# Side-chain replacements in a nanobody against a cyanobacterial monooxygenase domain

The target is an antibiotic biosynthesis monooxygenase domain protein from Cyanobacteriota.

Target sequence: MVNTKIRVLARVVAHPGKEEKLKALLLEIVEATRKEPGCITYELLQSPAIPTEFAFVAEWESEQAWRVHLDSAHIQQAFLEGEELFASPPDIRHYVLLA

Starting nanobody, numbered sequentially along the chain: EVQLVESGGGVVQPGGSLRLSCAASGFSFKFYAMYWYRQAAGIERELIASIYPSGATQYVDSVKGRFTISRDNSENTMYLQMNSLRAEDTGLYYCAKASKFIFSGSIIKNPDVDVWGQGTLVTVSS

Structure prediction before any mutation:
């Protein structure tokens, strides 16, 4: 039986030249998100070959905990601040673990 | 100075088609969910279609299969293609901008809207 835990993959891409500002914003998101109820793990990655490309890899206790996170004030404010930094809308997807 | 301007309304016979447009300005259009609402006389505004930055769409049952919402991010414009129009489709049609970033896979019955257009009138009569 698949449990209610979910995995989240998100891809976030900076405009050229905005990598450091976006990284700083995303690191603040990590710090705040790790304190949220239901957050099991929350990691930020950067591509060494394509420095404008970042990814979040996360595990949540439930889809509900993750949806509360997306609606939270700190995430909404961070996305608003990120409008000038993102080259495209963040691509956020969730999954259940199969193997 | 965020503005939404609807156009394309008019008078059409039952079974006919109309295409509504919503020209958006003053914000980063591609990052926001956008909505079409309609308001018939004596009834509260009703959400009828949603489109998200991902391109995902959502419709109320009464318009599914007849209406198609779409967006052109290069033109900052959202559309509503209305086919097989019925008398009950008569009303004032509004475009609306989401106030928040919204997960595209969620059904949102009462989304938070921060900007409305002024509306365009659609009349379906024989």
């Amino acid at each position: 039986m698949v449990n209610t835990k979910i995995r989240v993959l998100a891809r976030v891409v900076a405009h050229p030249g905005k990598e450091e500002k976006l990284k700083a914003l995303l690191l603040e998101i990590v710090e705040a998100t790790r304190k949220e109820p239901g957050c099991i793990t929350y990691e930020l990655l950067q591509s060494p070959a394509i420095p404008t490309e970042f990814a979040f890899v996360a595990e949540w206790e439930s889809e509900q905990a993750w949806r509360v996170h997306l609606d939270s004030a700190h995430i909404q404010q961070a996305f608003l601040e990120g409008e000038e930094l993102f080259a495209s809308p963040p691509d956020i997807r969730h999954y259940v673990l199969l193997a | 100075e965020v503005q939404l301007v609807e156009s394309g309304g008019g008078v059409v016979q039952p079974g006919g088609s109309l295409r509504l447009s919503c020209a958006a300005s003053g914000f980063s259009f591609k990052f926001y969910a956008m909505y079409w609402y309609r308001q018939a006389a004596g009834i509260e505004r009703e959400l009828i279609a949603s489109i998200y930055p991902s391109g995902a769409t959502q419709y109320v049952d009464s318009v599914k299969g007849r209406f198609t919402i779409s967006r052109d991010n290069s033109e900052n414009t959202m559309y509503l293609q209305m086919n097989s129009l019925r008398a009950e489709d008569t009303g004032l049609y509004y475009c609306a901008k989401a106030s928040k970033f919204i997960f595209s896979g969620s059904i949102i019955k009462n989304p938070d809207v921060d900007v409305w257009g002024q509306g365009t009138l659609v009349t379906v009569s024989s």

All structures and binding effects described here come from computational prediction, and none has been measured.

1. The first trial makes the replacement F31Y in the nanobody's CDR1 loop, and predicted affinity is far lower. In the starting design, which serves as the template, Phe31 rests against the target's Phe86, Ser88 and Pro89. Tyrosine adds only a hydroxyl, yet the variant has no reliably modelled binding position. This ring may occupy a close-fitting, mostly nonpolar site with little room for a polar tip. Phe31 stays.

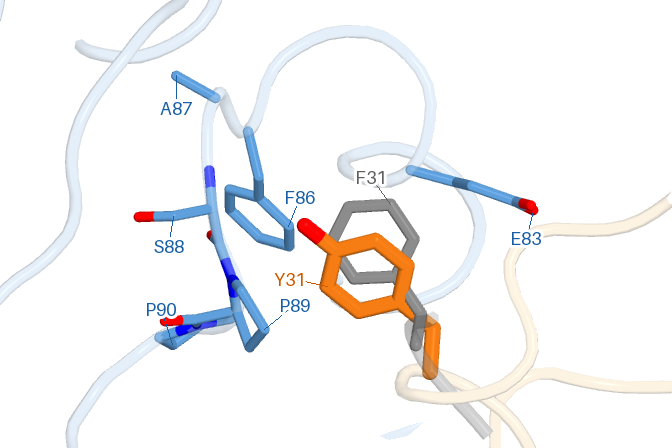
F31Y with the old side chain in gray, the new one in orange, and target residues including Phe86, Ser88 and Pro89 in blue. These views use one predicted model apiece and draw its polar contacts as dashes; the text follows the consensus of the predictions, so the two can differ.

2. F101L, in CDR3, brings a large predicted loss. The template's Phe101 lies against the target's Phe79, while its backbone hydrogen-bonds to Gln76 in the same helical stretch. Leucine could in principle keep that backbone bond, but the model no longer settles on a bound arrangement. Hydrophobicity alone seems insufficient here, and the flat aromatic face probably matters. The template is unchanged.

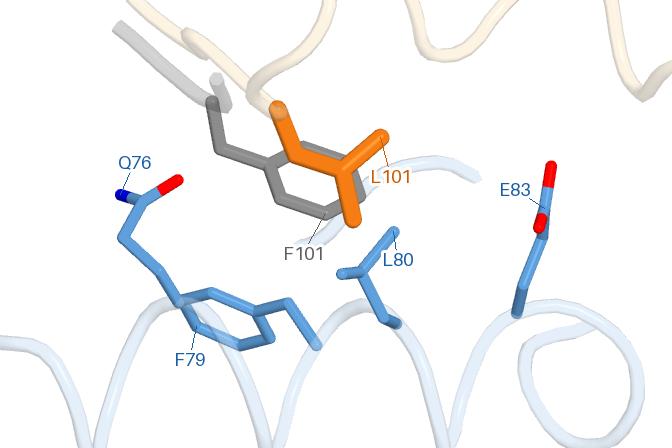
F101L beside target residues Gln76, Phe79, Leu80 and Glu83.

3. With S28W, the nanobody is expected to be a much weaker binder. Ser28 in CDR1 only grazes the target's Glu83, and with tryptophan there the complex cannot be placed with confidence. A light contact does not imply spare room: the bulky indole may crowd the target's helix or distort the binder's own loop. Serine is kept.

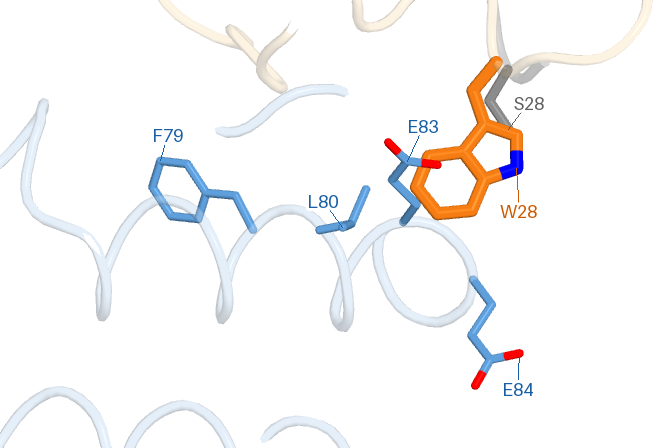
S28W laid onto the template's pose, near target residues Phe79, Leu80, Glu83 and Glu84.

4. The replacement K100P sharply decreases predicted affinity. The binder's Lys100 leans on the target's Gln76, whereas the proline variant yields no trustworthy complex. Proline removes the long side chain and restricts the backbone right beside the binder's Phe101. Either effect could be responsible, and this trial cannot separate them. Lys100 remains.

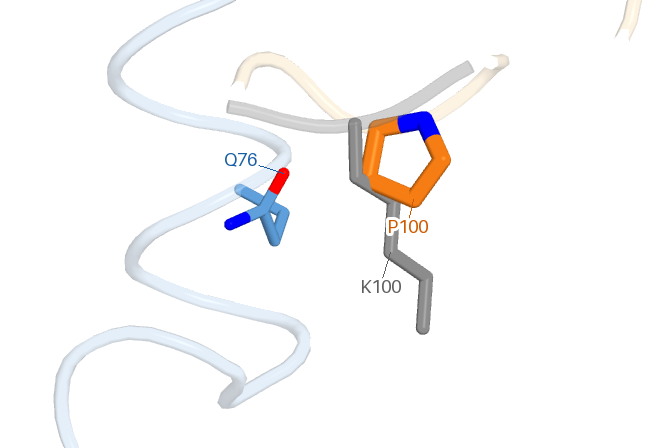
K100P superimposed on the template's pose, with the target's Gln76.

5. F103Y underperforms the template in silico. Phe103 in CDR3 touches the target's Leu70, a simple hydrophobic pairing, and the tyrosine version is too uncertainly positioned to assign contacts. A plausible cost is that the hydroxyl must give up water without finding a partner on this greasy surface. The replacement is dropped.

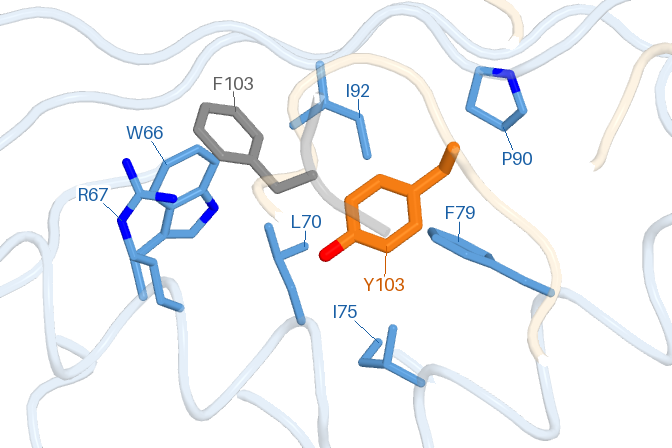
F103Y laid onto the template's pose, among target residues including Trp66, Leu70, Phe79 and Ile92.

6. Y32F produces a large predicted loss. The binder's Tyr32 both rests against the target's Glu83 and hydrogen-bonds to it. Phenylalanine keeps the ring but cannot make that bond, and no convincing bound structure emerges. The hydroxyl therefore appears important, which makes chemical sense for a donor facing a carboxylate. The template keeps Tyr32.

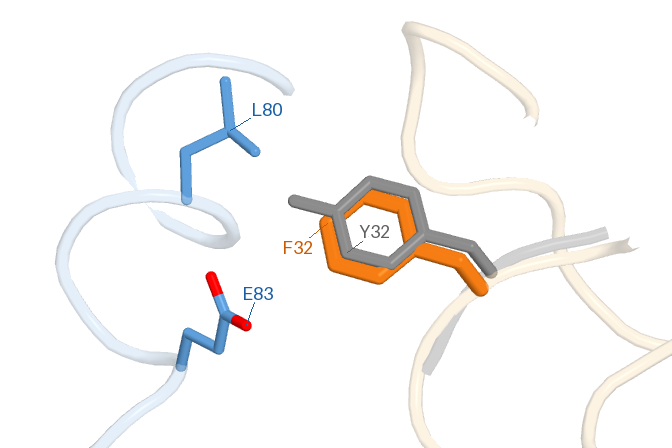
Y32F next to the target's Leu80 and Glu83.

7. For F31L+Y32F, predicted affinity is far lower. The pair removes the ring that meets the target's Phe86, Ser88 and Pro89, along with the hydroxyl that bonds to its Glu83, and the binding mode becomes uncertain. Because Y32F alone already causes a large predicted loss, the trial says little about leucine at position 31. Neither replacement is retained.

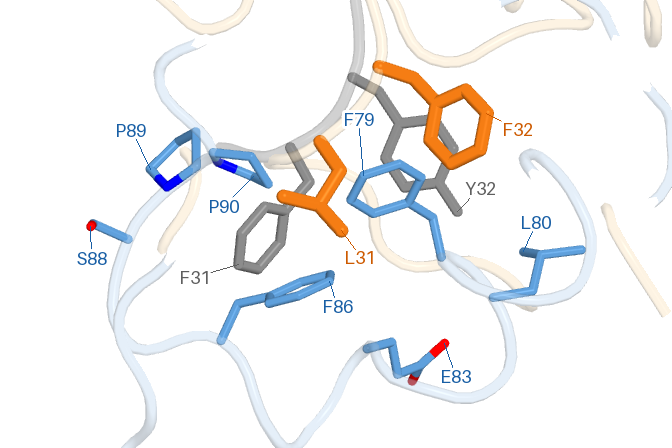
F31L+Y32F with target residues including Glu83, Phe86, Ser88 and Pro89.

8. G105P gives a predicted gain. Gly105 in CDR3 has no consistent contact with the target, but the backbone of Pro105 hydrogen-bonds to the target's Arg67. Other binder residues adjust too: Phe101 picks up the target's Gln76 and Leu80, and Phe103 reaches its Pro89, although Tyr32 stops resting against Glu83 while keeping the hydrogen bond. Exchanging flexible glycine for rigid proline may hold CDR3 in a shape that fits better. This variant becomes the template.

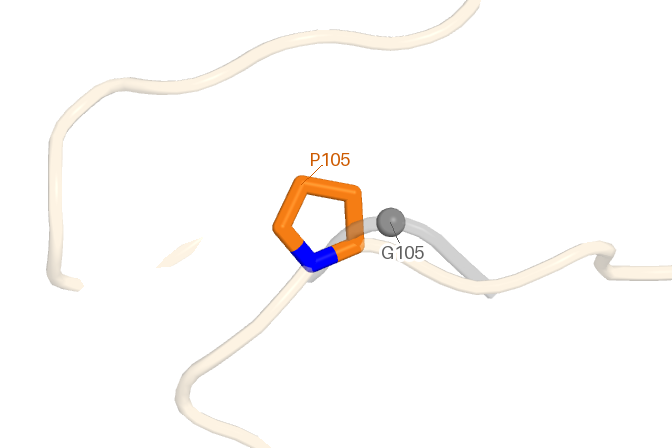
G105P, with no target residue close enough to be drawn.

9. With F103M+S104M, predicted affinity increases. In the current template, Phe103 contacts the target's Phe79, Pro89, Pro90 and Ile92, and Met103 keeps all but Pro89. Next door, Ser104 hydrogen-bonds to the backbone of the target's Ile92, while Met104 gives that up to nestle against Trp66 and Leu70 on a target helix. Flexible nonpolar side chains plausibly suit this broad hydrophobic surface, though neither replacement can be credited alone. Both enter the template.

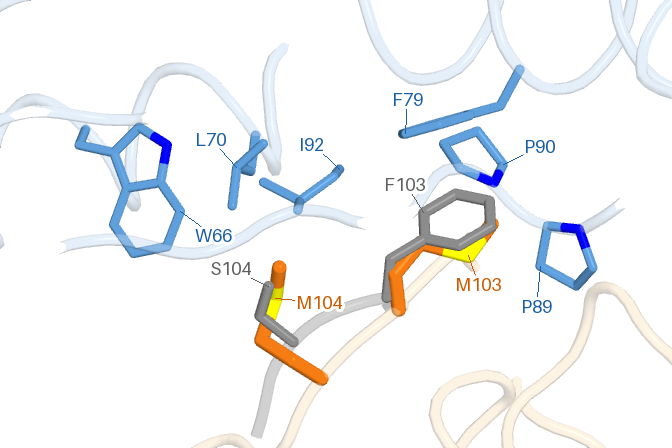
F103M+S104M among target residues Trp66, Leu70, Phe79, Pro89, Pro90 and Ile92.

10. S28T is expected to make a weaker binder. Ser28 now hydrogen-bonds to the target's Glu83 in the template, whereas Thr28 merely brushes it. Threonine still has a hydroxyl, but its extra methyl may turn that group away from the carboxylate. Together with the tryptophan result, this suggests a position with little tolerance for added bulk. Ser28 is retained.

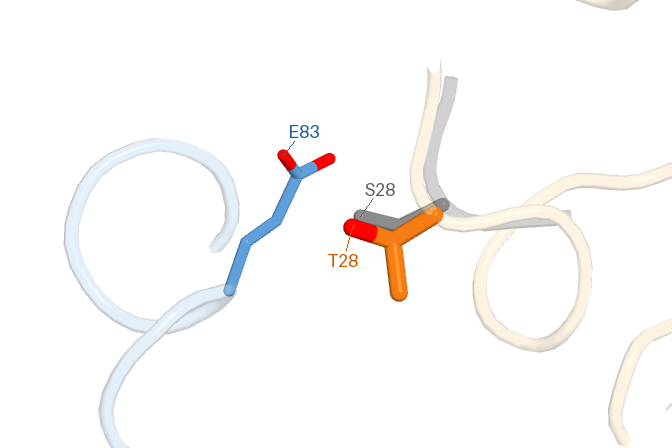
S28T alongside the target's Glu83.

11. F31K underperforms in silico by a wide margin. The template's Phe31 sits against the target's Glu83, Phe86, Ser88 and Pro89, and the lysine variant finds no dependable placement. A positive charge near Glu83 might look attractive, but any such attraction apparently fails to make up for losing the ring's nonpolar packing. Phenylalanine stays.

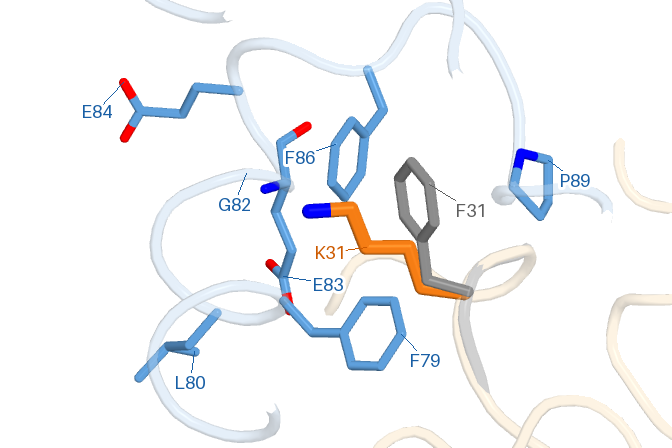
F31K overlaid on the template's pose, with target residues including Glu83, Phe86 and Pro89.

12. Under Y32R+M103D, predicted affinity decreases steeply. Arginine replaces the tyrosine that bonds to the target's Glu83, and aspartate replaces the methionine lying on its Phe79, Pro90 and Ile92. The resulting complex is too uncertain to read. Burying a carboxylate in that nonpolar patch is probably costly, and arginine may not reproduce tyrosine's geometry, but the blame cannot be divided. Both are discarded.

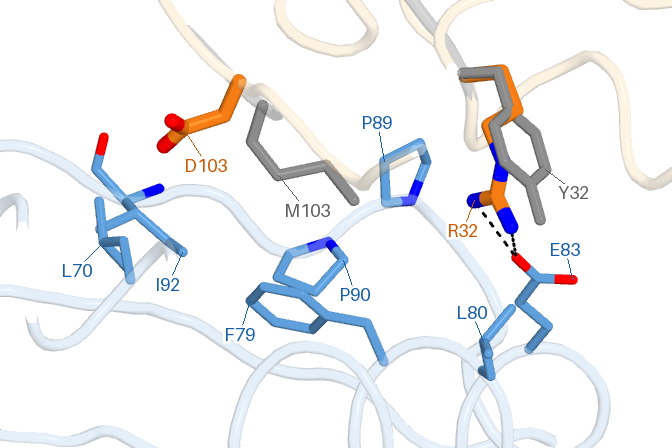
Y32R+M103D with target residues including Phe79, Glu83, Pro90 and Ile92.

13. F31Y, now made on the template containing Met103, Met104 and Pro105, gives a large predicted loss. Phe31's packing against the target's Glu83, Phe86, Ser88 and Pro89 gives way to an unresolved binding mode. The agreement with the first trial suggests that the objection to the hydroxyl is local, since the altered CDR3 does not relieve it. The template stands.

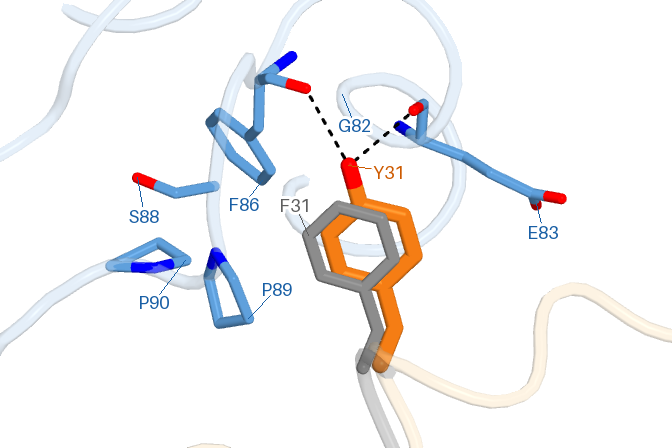
F31Y near target residues including Glu83, Phe86, Ser88 and Pro89.

14. The S28N+F31K variant is expected to be a far weaker binder. It changes both the serine that bonds to the target's Glu83 and the ring that fits against its Phe86 and Pro89, leaving no well-defined complex. F31K does comparable predicted damage alone, so asparagine at position 28 cannot be judged from this pair. Neither is carried forward.

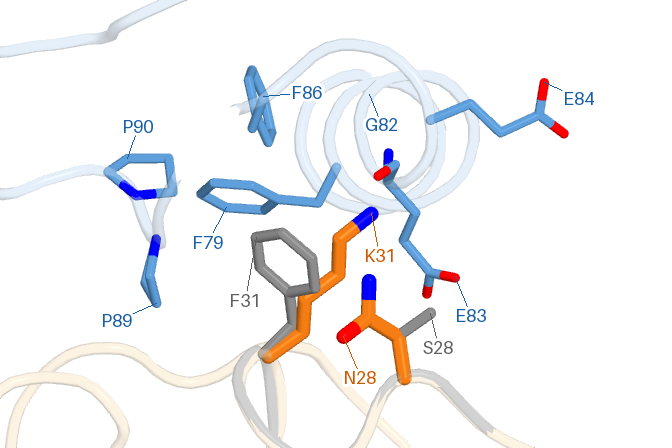
S28N+F31K laid onto the template's pose, with target residues including Glu83, Glu84, Phe86 and Pro89.

15. After F101E, predicted affinity is much lower. The template's Phe101 spreads across the target's Gln76, Phe79, Leu80 and Glu83, with its backbone bonded to Gln76. The glutamate variant has no credible bound position. It loses the aromatic surface and would bring a negative charge near Glu83, and both changes are likely to be unfavorable. The replacement is set aside.

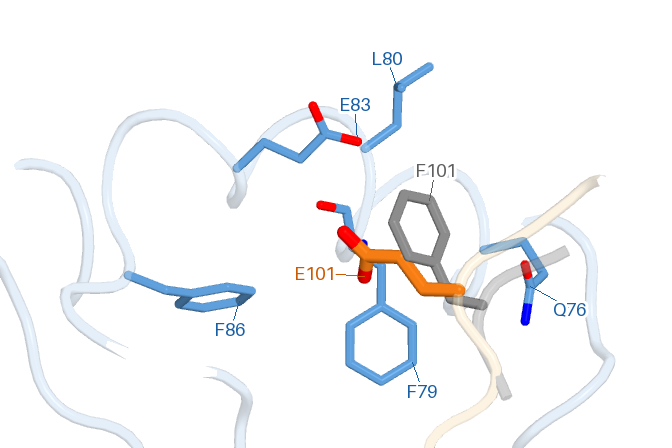
F101E superimposed on the template's pose, with target residues Gln76, Phe79, Leu80, Glu83 and Phe86.

16. F101Y outperforms the template in silico. Tyr101 preserves the backbone bond to the target's Gln76 and the packing against its Gln76, Phe79, Leu80 and Glu83, and it adds a hydrogen bond to Glu83. Elsewhere, the binder's Phe31 loses touch with the target's Ser88. Unlike leucine or glutamate, tyrosine keeps the ring, and its hydroxyl finds an acceptor, which probably explains the predicted gain. The replacement is adopted.

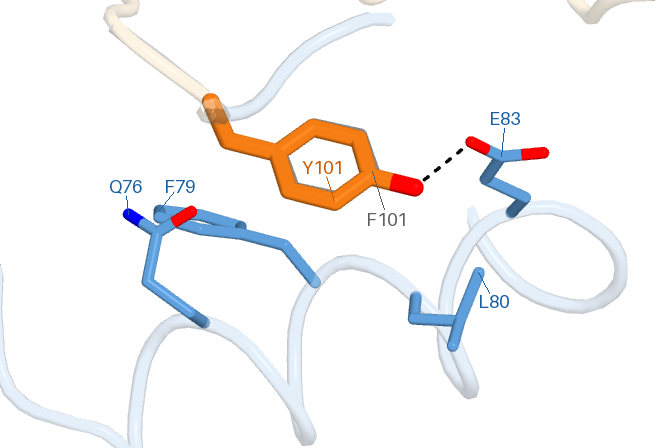
F101Y beside target residues Gln76, Phe79, Leu80 and Glu83.

The best design overall carries F101Y+F103M+S104M+G105P, and its predicted affinity is far higher than that of the starting nanobody, with a confidently modelled interface.

Final sequence: EVQLVESGGGVVQPGGSLRLSCAASGFSFKFYAMYWYRQAAGIERELIASIYPSGATQYVDSVKGRFTISRDNSENTMYLQMNSLRAEDTGLYYCAKASKYIMMPSIIKNPDVDVWGQGTLVTVSS

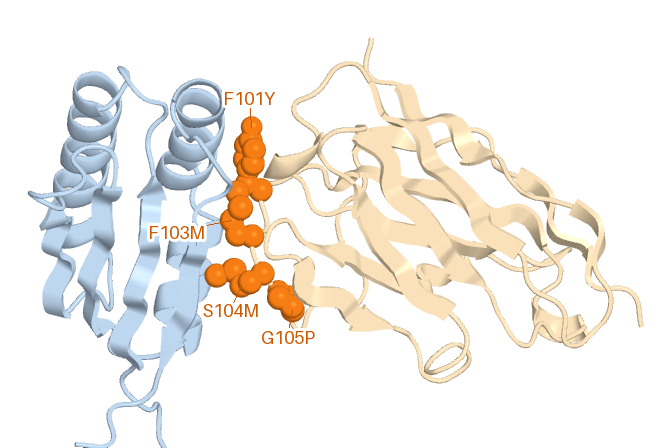
The whole final complex, with the target in pale blue, the binder in pale orange and the side chains that differ from the start as orange spheres.

Against this target, the predictions favor a binder that surrounds Glu83 with hydroxyl groups and covers the neighboring nonpolar surface. The binder's Ser28, Tyr32 and Tyr101 all hydrogen-bond to that glutamate. Position 28 does best with small serine, position 32 with its hydroxyl intact, and position 101 with an aromatic ring, preferably tyrosine, lying along the target's helix. Position 31 favors plain phenylalanine against the target's Phe86 and Pro89.

In CDR3, the predictions favor the methionine pair at 103 and 104, which covers the target's Trp66, Leu70, Phe79, Pro90 and Ile92. Proline is preferred to glycine at 105, perhaps for loop shape, since its bond to Arg67 is not among the final contacts. Lys100 ends up in a salt bridge with the target's Asp71. The binder's Lys30 bonds to the backbone of the target's Ala87 and joins Pro53 of CDR2 in touching the target's Pro89, though neither binder position is varied here.

The predictions argue against extra bulk at 28, tyrosine or lysine at 31, phenylalanine at 32, proline at 100, loss of the ring at 101 and, more tentatively, polar groups at 103. Tyrosine is favored over phenylalanine at 32 and 101, where its hydroxyl is modelled bonding to Glu83, and disfavored at 31 and 103, where the surroundings are largely nonpolar.